Review of a nanobody against a DUF1844 domain-containing protein

The target was a DUF1844 domain-containing protein from the Bacteroidota/Chlorobiota group: MDDLKNLNEDQQKQLLFMMLVQQHQQIGMMGLGKIKNPTTDQIDRDLGSAKYAIDTLNALAEYTDGNLPIELKSYLDQSLINLRLNYADEVKKEDSISGKSSKEKVQGETESFEAKKD

The starting nanobody, numbered sequentially along its chain: EVQLVESGGGLVKPGGSLRLSCAASGRTDSNYVMAWFRQAPGKEREFVSAIYLGVFTVYADSVKGRFTISRDNAKNSLYLQMNSLRAEDTAVYYCAAFRLRTLGLDPSLFDYWGQGTLVTVSS

Computed backbone of the complex, before any changes:
Amino acid sequence: MDDLKNLNEDQQKQLLFMMLVQQHQQIGMMGLGKIKNPTTDQIDRDLGSAKYAIDTLNALAEYTDGNLPIELKSYLDQSLINLRLNYADEVKKEDSISGKSSKEKVQGETESFEAKKD
Amino acid sequence: EVQLVESGGGLVKPGGSLRLSCAASGRTDSNYVMAWFRQAPGKEREFVSAIYLGVFTVYADSVKGRFTISRDNAKNSLYLQMNSLRAEDTAVYYCAAFRLRTLGLDPSLFDYWGQGTLVTVSS
């Protein structure tokens, strides 16, 4: 009981909320390839998982709007800003890679089309 | 593996100030609870202050308003700014940490401890 006497009920609830936010920030960062998956000890990039984490935190922000102490609101907002910026950057990388791959595939189809004309 | 080394203890007059430092080595990130405990002669070790997630601070009532805990992630260091020191603050101060898995601050939760630094508040 000594450990609990230093955390009142409001502090416990605030900390639990912050832990929930951090958990999804970690999921997001793993999906963005920014931190290793602790189970595999490898970078397991998956933009779908990153988007899931961002969508979850967005839902928390919407459902708690107007009800968060200022410190929790700041913590959640900072987590979302960081994830969104990194997500946008990673999506840009995917678009650049896809653009190169699409051009190479189109080149192959163009040659086939020309052969049919003859 | 985390290793903790405290520094900054010494002799100071009542009303004075000291800043304790705790250098952490190994992997300590926002997933770790970091805390200061102290032990006066003939007394049990007592909680002083903790920081969760690098930002959420908790203080024992006896030090609230006088002590400030802070964390420098770049230097992987924990600090305790102690102002308005009193004779009853005389103790060995310990830096401690555990990977966050519960809200408790019982000393048994802390997996890593420094060797302590002595603070003496005396005329």

All structures and effects on binding were computed, not measured.

Introduced into this binder, F98→R + L103→I was a predicted improvement for binding. In CDR3, L103 had rested against target Q12, L15 and L16, and isoleucine also reached the target's loop residues L4 and L7. Position 98 made no lasting contact in either form, so broader hydrophobic packing at 103 was the likelier cause, though this design did not isolate it. Both mutations were carried forward.

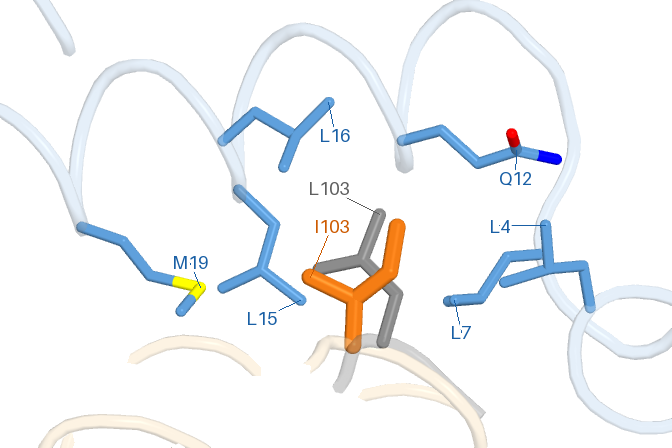
L103→I, with the old side chain gray, the new one orange, and target L4, L7, Q12, L15, L16 and M19 blue. In every panel, a dashed line is a polar contact in that particular model; the discussion ignores those that don't recur across predictions.

With Y52→V in CDR2, the binder was expected to bind less tightly than the running best. Valine still met target L15, but probably filled the space less well than the aromatic ring. Elsewhere, binder L53 gained target Y75, while binder N31 lost a hydrogen bond to target Q26.

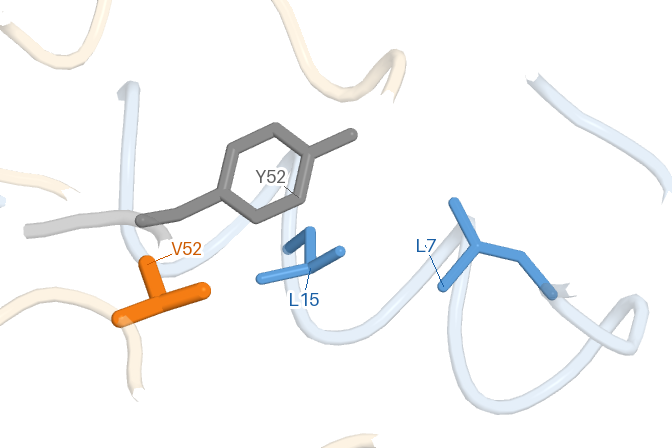
Y52→V beside target L7 and L15.

With Y52→T, predicted binding weakened sharply. The binder could not be placed reliably, leaving no contacts to interpret. A small, polar side chain plausibly suited target L15 even less than valine did.

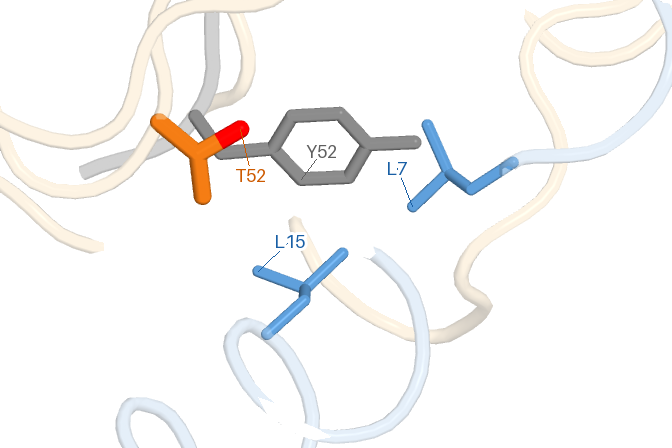
Y52→T beside target L7 and L15.

What L105→Y + D106→S produced in CDR3 was weaker predicted binding. Tyrosine lay along the target's loop and hydrogen-bonded to K5 and N6, but gave up binder L105's backbone hydrogen bond to target D3. Serine stayed against D3. Binder F47 also lost target N6, and I103 lost target L7, suggesting that the new contacts displaced more useful ones.

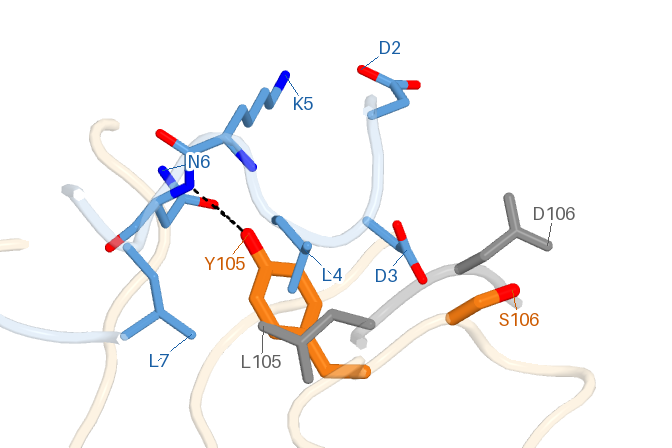
L105→Y + D106→S along target residues D2 through L7.

Predicted affinity after I103→V was reduced. Valine kept target L4, L7 and L15 but lost Q12 and L16. It branches like isoleucine, yet was apparently too short to span both loop and helix.

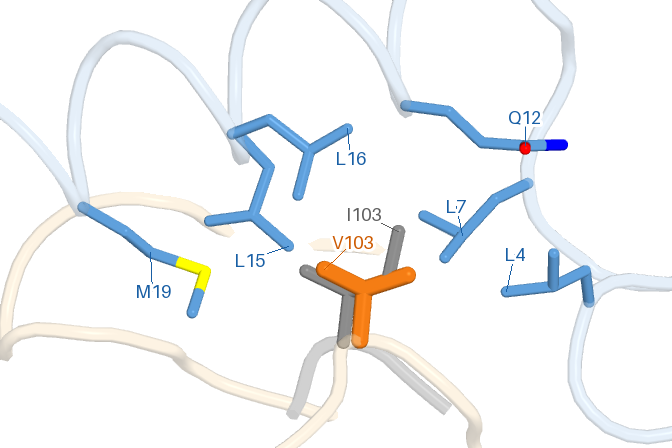
I103→V among target L4, L7, Q12, L15 and L16.

The pair Y59→R + G104→Y was a setback for modelled binding. CDR2 position 59 only grazed target N6 either way. Y104 leaned on target L4, but binder I103 lost L4 and L7, and L105 lost its backbone bond to target D3. Replacing flexible glycine with a bulky ring may have shifted CDR3.

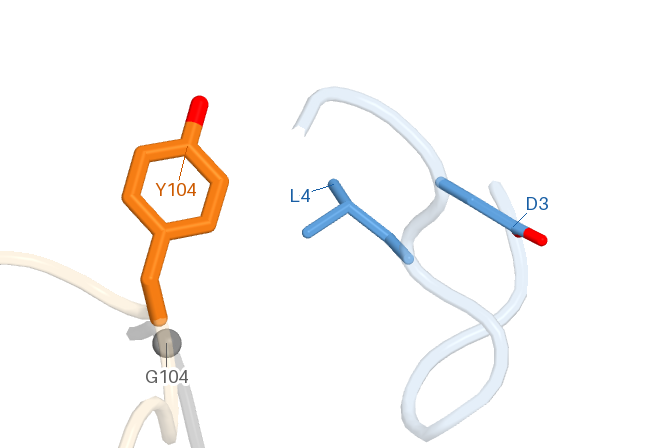
G104→Y beside target D3 and L4.

With G54→D + V55→F in CDR2, the binder was expected to bind more tightly. V55 had only brushed target M18, whereas phenylalanine settled against M18, E71 and Y75, where methionine and tyrosine offer good partners for a ring. Binder L53 also gained target Y75, and I103 gained target M19. Position 54 made no stable contact before or after, pointing to F55 without proving its role. This design became the running best.

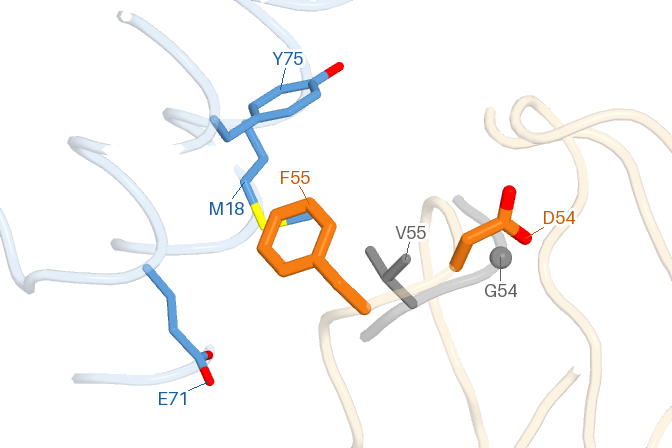
G54→D + V55→F with target M18, E71 and Y75.

With I103→M, computed binding weakened. Methionine kept isoleucine's contacts except target M19. Its flexible, unbranched chain perhaps fitted this leucine-rich patch less snugly.

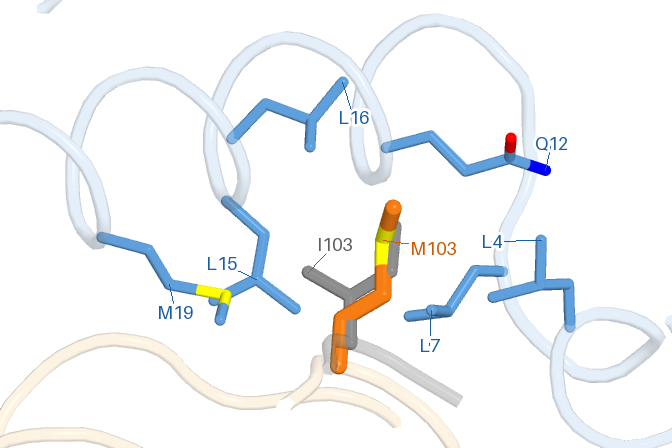
I103→M among target L4, L7, L15, L16 and M19.

What T102→I + L109→K produced in CDR3 was essentially unaltered predicted binding. Position 102 stayed at the fringe of target M19 and now skimmed D3. Lysine made less contact with target D3 than leucine had, so their opposite charges brought no evident benefit. Neither mutation was kept.

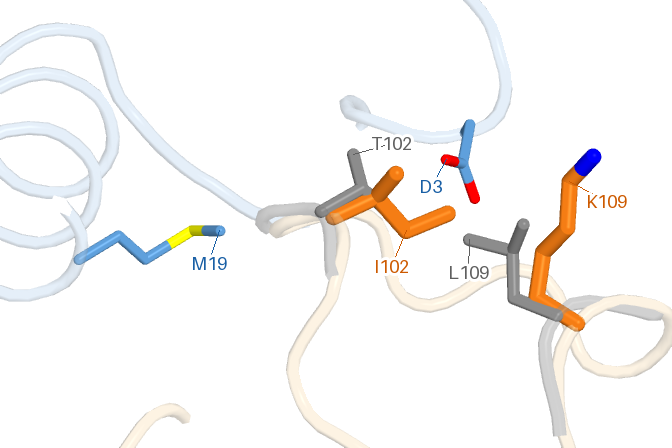
T102→I + L109→K near target D3 and M19.

Predicted affinity after the reversion I103→L was reduced. Leucine held target Q12, L15 and L16 but lost L4, L7 and M19. This isolated the benefit of isoleucine, and since the two are isomers, shape presumably mattered more than size.

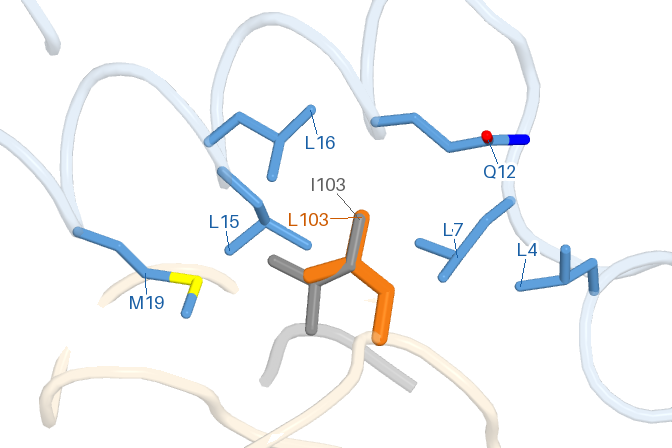
I103→L among target L4, L7, L15, L16 and M19.

Introduced together, N31→R + R101→Y were a predicted setback. In CDR1, arginine traded N31's hydrogen bond to target Q22 for contact with Q26, while CDR3 position 101 remained marginal to target M19. The contacts did not show which mutation was responsible.

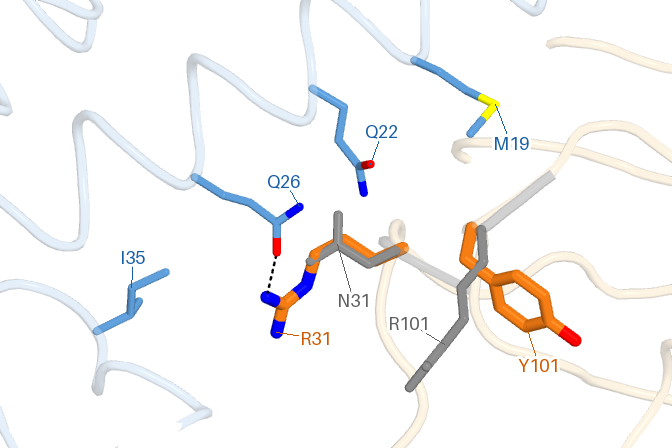
N31→R + R101→Y with target M19, Q22, Q26 and I35.

With F55→V + G104→Y, the binder was expected to bind less tightly. Valine lost target E71 and scarcely reached M18 and Y75, while Y104 only brushed target D3. Binder L53 lost target Y75, and I103 lost target L4 and M19. Both hydrophobic patches seemed to suffer, so either mutation could have contributed.

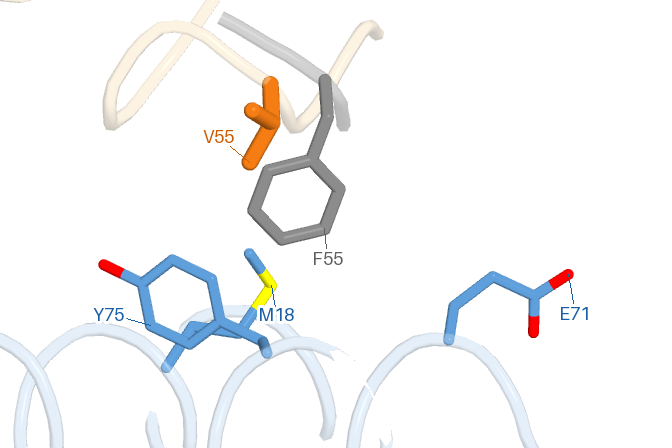
F55→V beside target M18, E71 and Y75.

With N31→M, predicted binding improved. Methionine gave up the hydrogen bond to target Q22 and found no lasting contact, so its own interactions did not explain the gain. The effect may have been indirect: binder Y52 and L100 gained target M18 as F56 left it, and F55 reached target L72. The mutation joined the running best.

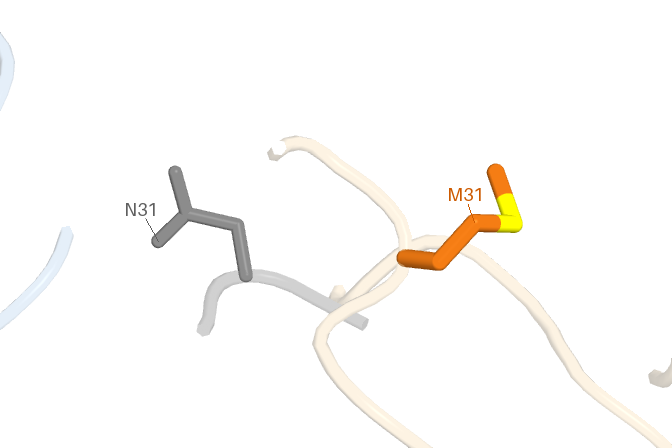
N31→M, with the old binder laid onto the new pose and no target residue close enough to draw.

What D54→G + F55→V produced was weaker modelled binding. Position 54 again made no steady contact, while the ring's seat on target M18, E71, L72 and Y75 dwindled to glancing contact with M18 and Y75. Binder F56 regained M18, but Y52 and L100 lost it, and L100 also lost target Q22. This again suggested that valine was too small here.

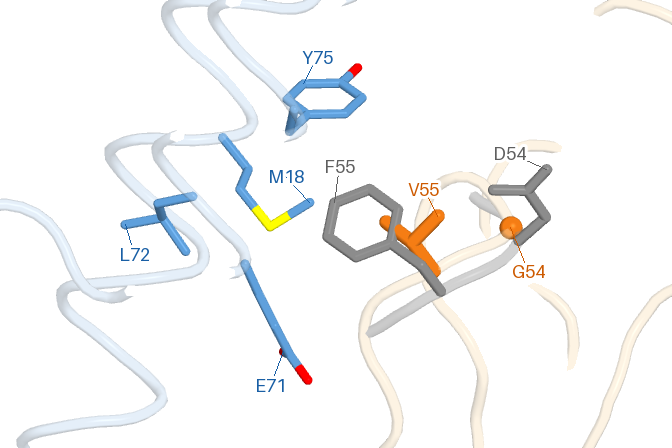
D54→G + F55→V with target M18, E71, L72 and Y75.

Computed affinity after V58→I + T102→G was reduced. In CDR2, isoleucine kept target L7 and added Q11, but binder F56 lost Q11 and F55 lost target L72. Position 102 still only grazed target M19. Crowding at 58 or a looser CDR3 could have been responsible, and neither mutation was kept.

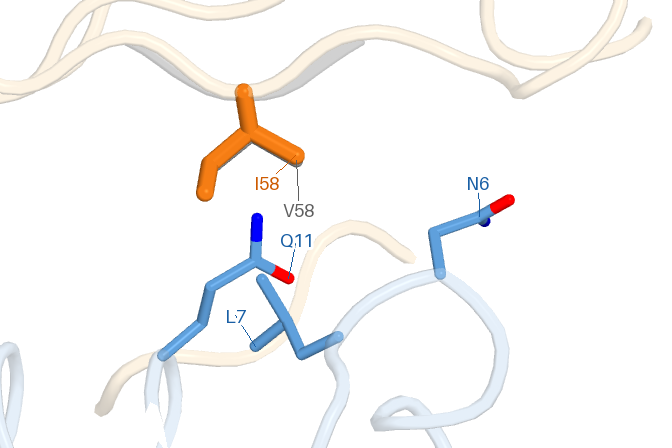
V58→I beside target N6, L7 and Q11.

The best design overall carried N31→M + G54→D + V55→F + F98→R + L103→I. It was predicted to bind far better than the start, with moderate confidence in the modelled interface.

Its sequence was: EVQLVESGGGLVKPGGSLRLSCAASGRTDSMYVMAWFRQAPGKEREFVSAIYLDFFTVYADSVKGRFTISRDNAKNSLYLQMNSLRAEDTAVYYCAARRLRTIGLDPSLFDYWGQGTLVTVSS

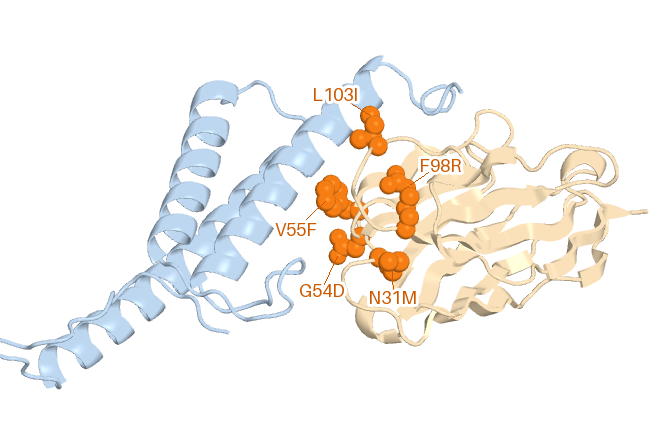
The final complex, with the target pale blue, the binder pale orange and the mutated side chains as orange spheres.

The predictions favored a largely hydrophobic interface carried by CDR2 and CDR3. Binder position 103 did best with isoleucine, bridging target L4 and L7 to the helix around L15, ahead of leucine, valine and methionine. Aromatic side chains were favored at 52, against target L15 and M18, and probably at 55, against target M18, L72 and Y75, although F55 was never changed alone. Binder F47, L53, F56, V58 and L100 added nonpolar packing, and L105, D106 and L109 met target D3. At binder position 31, methionine was preferred to a hydrogen-bonding asparagine.

The predictions argued against small side chains at binder positions 52 and 55. On the weaker evidence of paired mutations, they also disfavored tyrosine at 104 or 105, which came with poorer packing of I103 against the target's loop and, in some designs, loss of the backbone hydrogen bond to target D3.